# Fitting a minibinder to a Legionella AIG2-like domain

This site asks a binder to cover exposed hydrophobic side chains while satisfying the charges and backbone groups between them, mostly on loops. The target is a gamma-glutamylcyclotransferase AIG2-like domain-containing protein from Legionella, and the binder has 64 residues, forming two helices and a tail.

Target sequence: MTLKYRNAFLLLFALSLPVYAKGNPEAQTCRPPADIKLSQFIIGYGSLMKEESKREDSANVGDNIPIYVTGFERGWIEHSTDPRFGTTYLGVKAKPDVTMNAVYFKLKVSADLFNYDKRENTYCRVNVPKEKIQSLTKDPLPEGQYWIYTTLADNALPSTQYPLVQSYVDIFLSGCFELEKKYKLHDFAKGCVKTTGNWSGSWVNDRVHPRTAVDDVPYVAEVDSLISDTLPQYYNSIKIE

Starting binder: MSELEKELDAAYAELKRLRRESNAALAAGDFEKFFRVKKQAEEALKEYNRVQKKAGYDPGSGRI

Structure prediction before any mutation:
Amino acid sequence: MTLKYRNAFLLLFALSLPVYAKGNPEAQTCRPPADIKLSQFIIGYGSLMKEESKREDSANVGDNIPIYVTGFERGWIEHSTDPRFGTTYLGVKAKPDVTMNAVYFKLKVSADLFNYDKRENTYCRVNVPKEKIQSLTKDPLPEGQYWIYTTLADNALPSTQYPLVQSYVDIFLSGCFELEKKYKLHDFAKGCVKTTGNWSGSWVNDRVHPRTAVDDVPYVAEVDSLISDTLPQYYNSIKIE
Amino acid sequence: MSELEKELDAAYAELKRLRRESNAALAAGDFEKFFRVKKQAEEALKEYNRVQKKAGYDPGSGRI
Repeated sequence: MTLKYRNAFLLLFALSLPVYAKGNPEAQTCRPPADIKLSQFIIGYGSLMKEESKREDSANVGDNIPIYVTGFERGWIEHSTDPRFGTTYLGVKAKPDVTMNAVYFKLKVSADLFNYDKRENTYCRVNVPKEKIQSLTKDPLPEGQYWIYTTLADNALPSTQYPLVQSYVDIFLSGCFELEKKYKLHDFAKGCVKTTGNWSGSWVNDRVHPRTAVDDVPYVAEVDSLISDTLPQYYNSIKIE
Repeated sequence: MSELEKELDAAYAELKRLRRESNAALAAGDFEKFFRVKKQAEEALKEYNRVQKKAGYDPGSGRI
């Protein structure tokens, strides 16, 4: 190979491989640039599944649209930072060929992406190519940029100090049932459980005295039935607090 | 301890006090007091969460 191929090797690899991997992986920030002239969409997979919870501090957003997203694995992998009412939250990590159900929603003001970056300051924002996203409605995916917030730290699993808390599980799964009913989806809420890893016996029922949320949570009976049916190994050991 | 951490500890202590009072009312069969104090505890939780955010703890963690 001549000198031209050595320079073309940089061009070849730069043009075909490193447009998104070219950000040096060690130097790739969790805040890659966005083209704010394009529509901006957030992929939600936890409490953002529920419209009321999403809108508590995100007023200028579109409705949740149900999707499958490939390349990320959802799990109970992130501890709260305040040990008062320690909690394990949902997060995602990149994992090739893994598919989970989720939502996307539009940021009605594209520059609000940077406000979402502040909101999700412990997470890494990652671009998701549209070919990794399948709409579960008949409408095609809108043109624009799609973003998911991923867990940076090593997995922090449920424990006595940082359990799963029922009030957060209720927000997540009631959001899944909300989408299932609205869009007439087959087993979407079941999919929320089945595509989530790191369920645990370290689980408290805080419904009488919620650690975090006081939101109205519909579908509680359906959530209980779903947990009983899909997670029977944990259901009977959930500790009431 | 910072003034914000002291404020957060006080909010946490008040929330726990109200929850204990609510539980004591339930155990005594005083359902009117139970629901009234439980509602006060719900407001105290909102205050606790506000101070959490102000103190630099990230209540947005898990809001994904």

All structures and binding outcomes here are computed, not measured. Each variant is built on and compared with the reference, the best design so far. Mutations are always in the binder, and target residues are marked as such.

## E5Q and N23Y

On helix 1, E5 forms a salt bridge with target R84, and N23 hydrogen-bonds to target H209. The double mutant is predicted to be a weaker hit than the reference and is dropped. It cannot be placed reliably on the target, so lost charge and added bulk both remain possible causes.

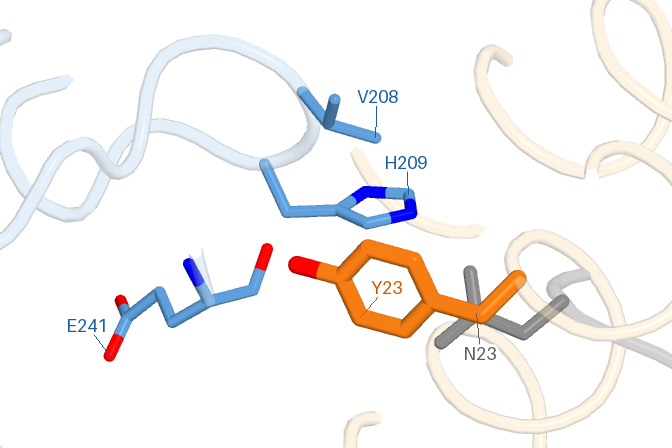
N23Y near target V208, H209 and E241, with the old side chain gray, the new one orange and target residues blue. Throughout, dashed lines are the polar contacts of just the one model drawn; some don't hold up in repeat predictions, and the text doesn't count them.

## R63K and I64M

In the tail, R63 pairs with target E56, while I64 binds the backbone of target Y45 and G46 and nestles among target Y45, L90, E120 and Y123. Predicted affinity is essentially unchanged, so the reference stays. K63 pairs with target D57 instead, and M64 keeps the backbone bonds, suggesting that similar chemistry suffices here.

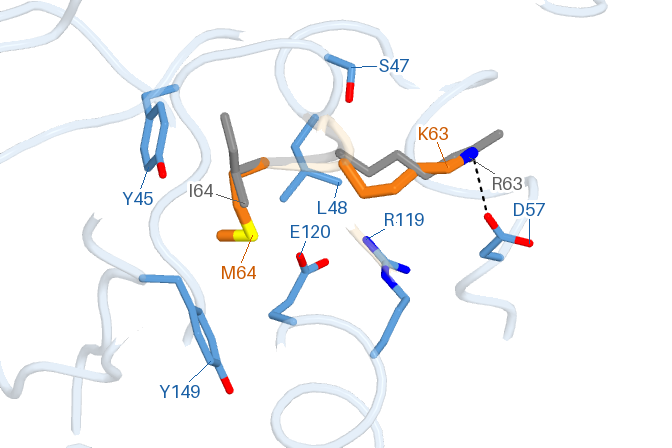
R63K and I64M near target Y45, D57 and E120.

## Y12F

Y12 on helix 1 lies against target R84 and F85. With Y12F, the binder is predicted to hold the target more firmly and becomes the reference. F12 keeps both partners, while R19 gains contacts with target F85 and H209, and F34 with target V208. The ring apparently does the work, and the hydroxyl may be costly to bury.

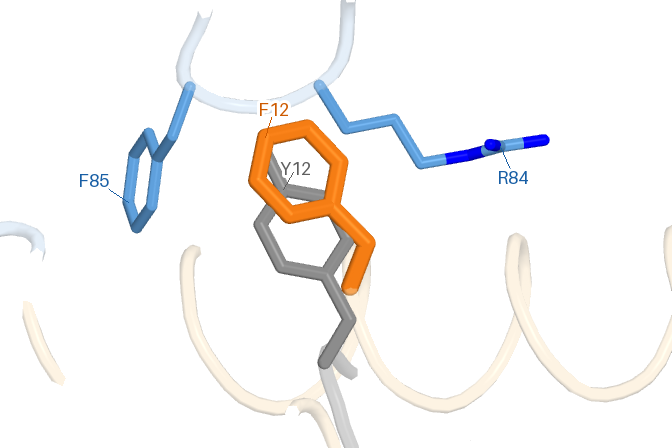
Y12F beside target R84 and F85.

## F12W and Y48K

F12 touches target R84 and F85, and Y48 on helix 2 hydrogen-bonds to target D82 and the backbone of target R84. Under these mutations, modelled affinity goes down, and neither is kept. Both new residues touch target F85 but leave target R84, and K48 bonds to the target R211 backbone instead. L15 and R19 also lose target F85, so either mutation may disturb the fit around this loop.

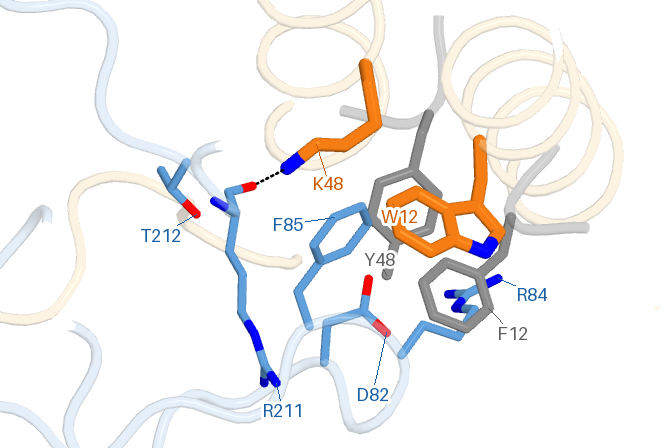
F12W and Y48K around target D82, R84, F85 and R211.

## N23T and Y57K

N23 hydrogen-bonds to target H209, and Y57 in the tail rests on target T81 and D82. In the prediction, this pair seems to hurt binding badly and is dropped. Both positions keep their partners, but R19, F34 and K38 lose packing against target F85, V208 and H209, respectively. The damage may be partly indirect.

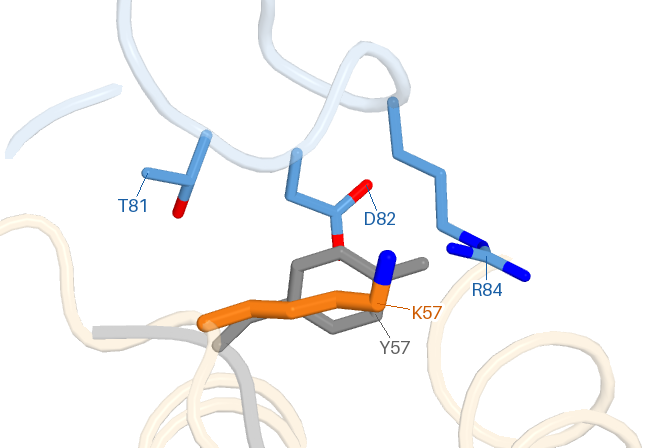
Y57K beside target T81 and D82.

## G62R and I64F

The G62 backbone hydrogen-bonds to target Y168, and I64 occupies the pocket by target Y45. This variant is a weaker predicted hit, so the reference stands. F64 reaches more pocket residues, but R62 only grazes the target and R63 loses its backbone bond to target R119. The added bulk may displace the tail.

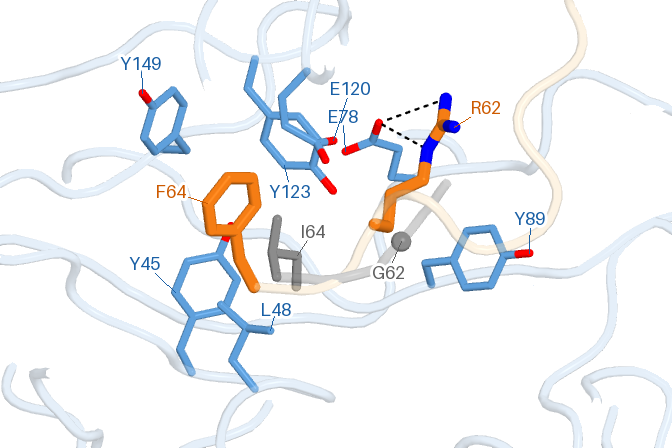
G62R and I64F among target Y45, Y89, Y123 and Y149.

## L45V and S61N

L45 on helix 2 only brushes target P210 through A213, and the S61 backbone bonds to target Y89. Computed affinity improves, and both mutations enter the reference. V45 settles against target T212 and A213, N49 engages the same pair, and N61 loses the backbone bond. A closer fit of helix 2 is plausible, though neither mutation is tested alone.

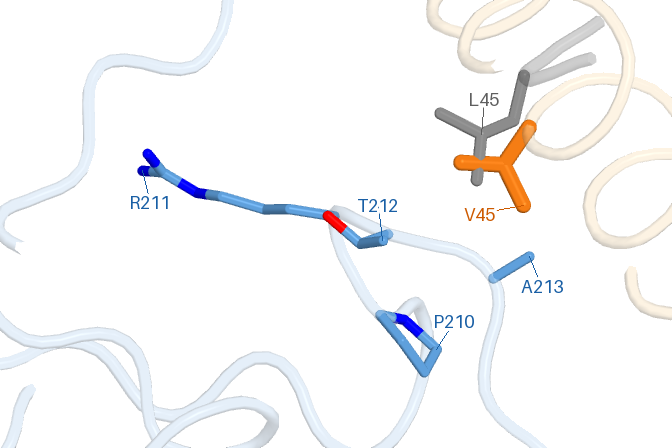
L45V facing target P210 through A213.

## N49H and G62L

N49 on helix 2 touches target T212 and bonds to the target A213 backbone, while G62 bonds to target Y168. With both mutations, the modelled binder holds the target less firmly, and the variant is dropped. H49 bonds to the target R211 backbone and L62 adds packing, but V45, D58 and P59 each lose a contact, perhaps outweighing those gains.

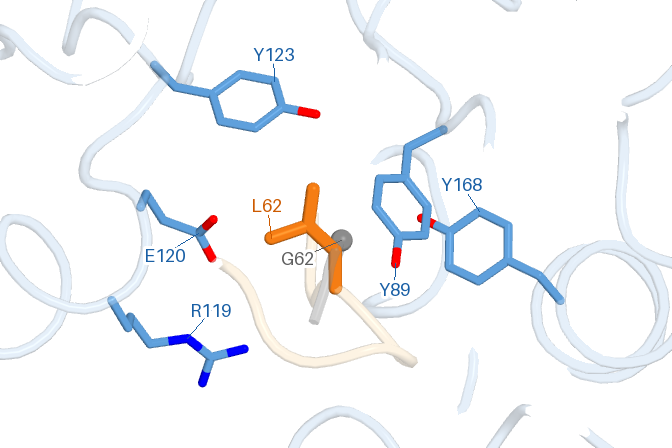
G62L near target Y89, Y123 and Y168.

## R19K and N61A

R19 on helix 1 spans target F85 and H209, whereas N61 makes only glancing contacts. Predicted affinity goes down, leaving the reference as it is. K19 keeps target H209 but loses target F85. A61 meets target Y89, while D58 lets go of target S80 and T81. Either loss could matter.

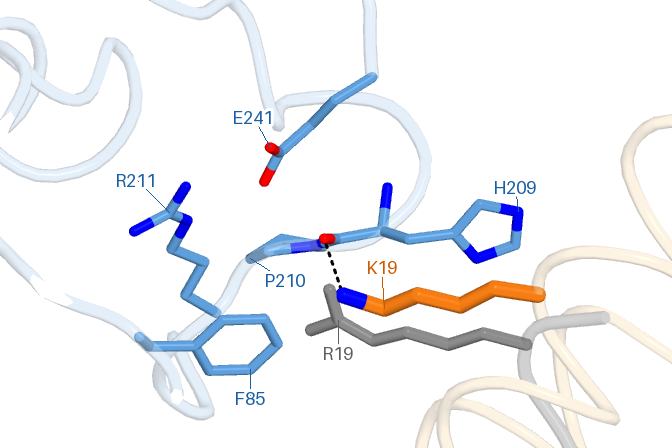
R19K near target F85 and H209.

## A41H and N49H

On helix 2, A41 scarcely reaches target H209, and N49 contacts target T212 and A213. This pair seems to help predicted binding and is carried forward. H41 lies against target H209, as does S22, although N23 loses its bond there. H49 bonds to the target R211 backbone. Better coverage of this loop may explain the gain, which belongs to the pair.

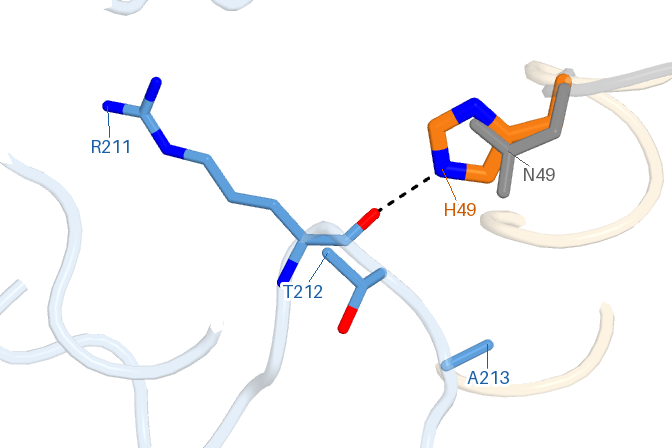
N49H beside target R211, T212 and A213.

## G62R

G62 contributes a backbone bond to target Y168. With arginine here, the binder is a comparable predicted hit, and the reference stays. R62 keeps that bond and adds a salt bridge to target E78 and packing against target Y89 and Y123. The contacts don't explain why nothing is gained, but the result casts suspicion on I64F in the earlier pairing.

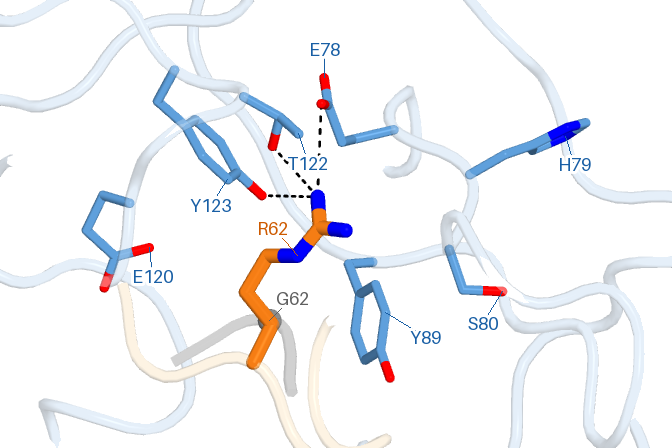
G62R near target E78, Y89 and Y123.

## S22A and Y57H

S22 on helix 1 hydrogen-bonds to target H209, and Y57 covers target T81 and D82. Computed affinity is reduced, so neither mutation stays. A22 loses the bond, though N23 regains one, and H57 hydrogen-bonds to target T81. These polar contacts may not make up for the serine hydroxyl or the larger ring.

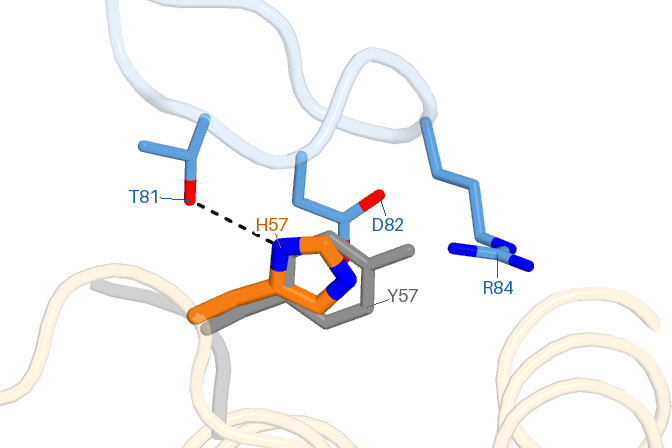
Y57H beside target T81 and D82.

## Y57K

Y57, lying across target T81 and D82, is now mutated alone. The binder is predicted to hold the target less firmly, so tyrosine stays. The K57 backbone bonds to target T81, while D58 loses its own such bond. Lysine probably covers this surface less well than a ring. The earlier, larger drop may also reflect N23T, though the reference differs.

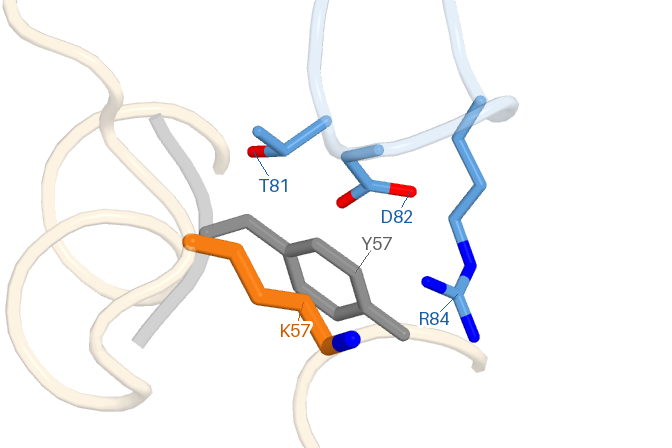
Y57K near target T81, D82 and R84.

## R19Q and R63L

R19 touches target H209 and pairs with target E241. R63 pairs with target E56 and D57 but sits near the positive target R119. Under these mutations, predicted affinity holds steady, and the reference is retained. Q19 still touches target H209, and L63 lies against target S47, L48, S53 and R119. New packing and relieved repulsion may offset the lost salt bridges.

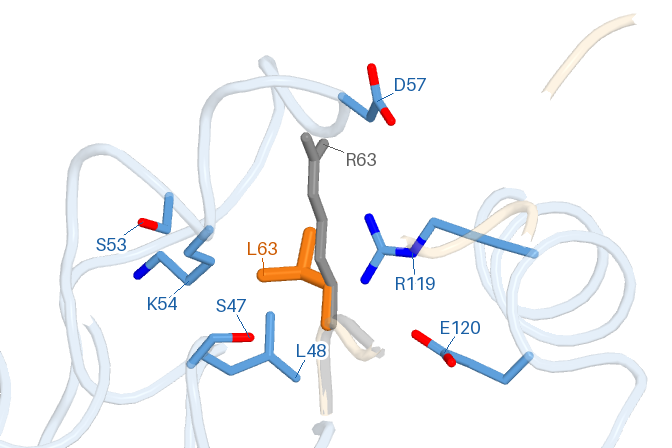
R63L among target S47, L48, S53 and R119.

## D9T and H41Q

D9 on helix 1 forms a salt bridge with target R84, and H41 leans on target H209. In the model, this pair seems to hurt binding severely and is dropped. No dependable bound arrangement emerges. Weakening both helices' contacts at once is a plausible cause, but the effects cannot be separated.

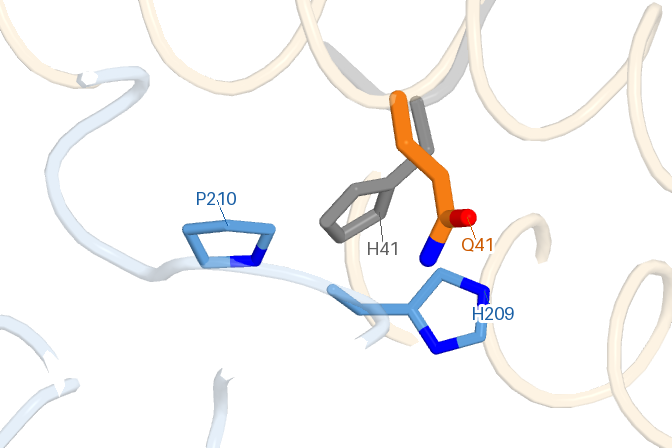
H41Q near target H209 and P210, with the variant laid onto the reference's pose.

## G62L

G62, with its backbone bond to target Y168, now becomes leucine alone. The variant is a comparable predicted hit and is not adopted. L62 only skims target S47 and E120, while G60 gains a backbone bond to target Y89, suggesting that the tail adjusts.

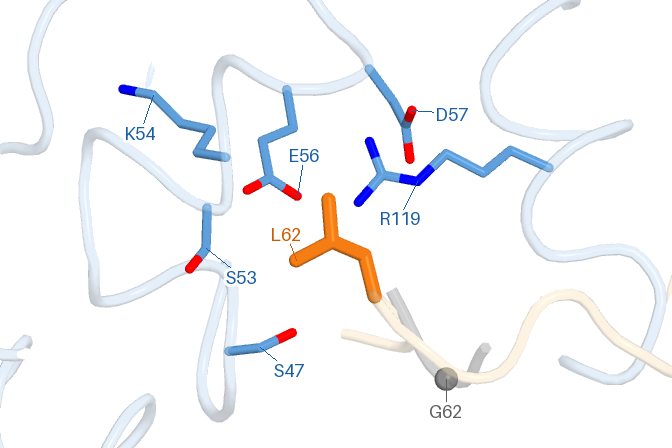
G62L near target S47, E56 and R119, with the old binder laid onto the new pose.

## What this target wants from a binder

The best design carries Y12F, A41H, L45V, N49H and S61N. It is predicted to bind far better than the start, with a confidently modelled interface.

Final binder: MSELEKELDAAFAELKRLRRESNAALAAGDFEKFFRVKKQHEEAVKEYHRVQKKAGYDPGNGRI

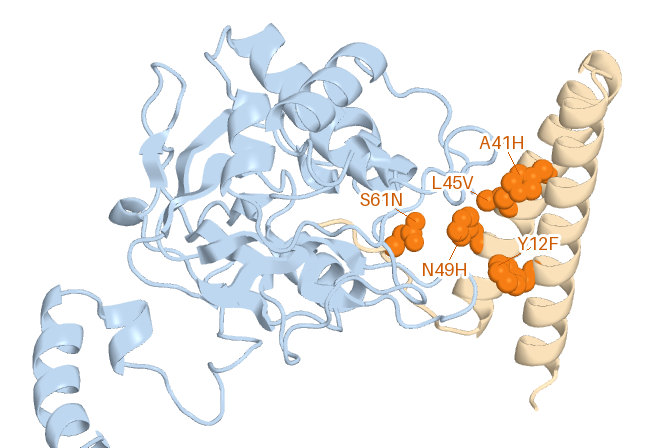
The final complex, with the target pale blue, the binder pale orange and mutated side chains as orange spheres.

Around target T81 through F85, the predictions favor rings flanked by acids. F12, Y48 and Y57 supply the rings, L8 and L15 add packing, and E5 and D9 pair with target R84. Only Y12F improves predicted binding as a lone mutation. Along target V208 through A213, they favor a small hydrogen-bonding residue at binder position 22, histidines at 41 and 49, and a compact valine at 45, all on evidence from paired mutations.

The tail appears to rely on backbone hydrogen bonds and isoleucine or methionine at 64, while positions 62 and 63 tolerate several side chains without predicted gain. The predictions argue against lysine at 57 and, less certainly, against removing the acids at 5 and 9 or introducing F12W, Y48K or I64F. They give no reason to add bulk just to make more contacts.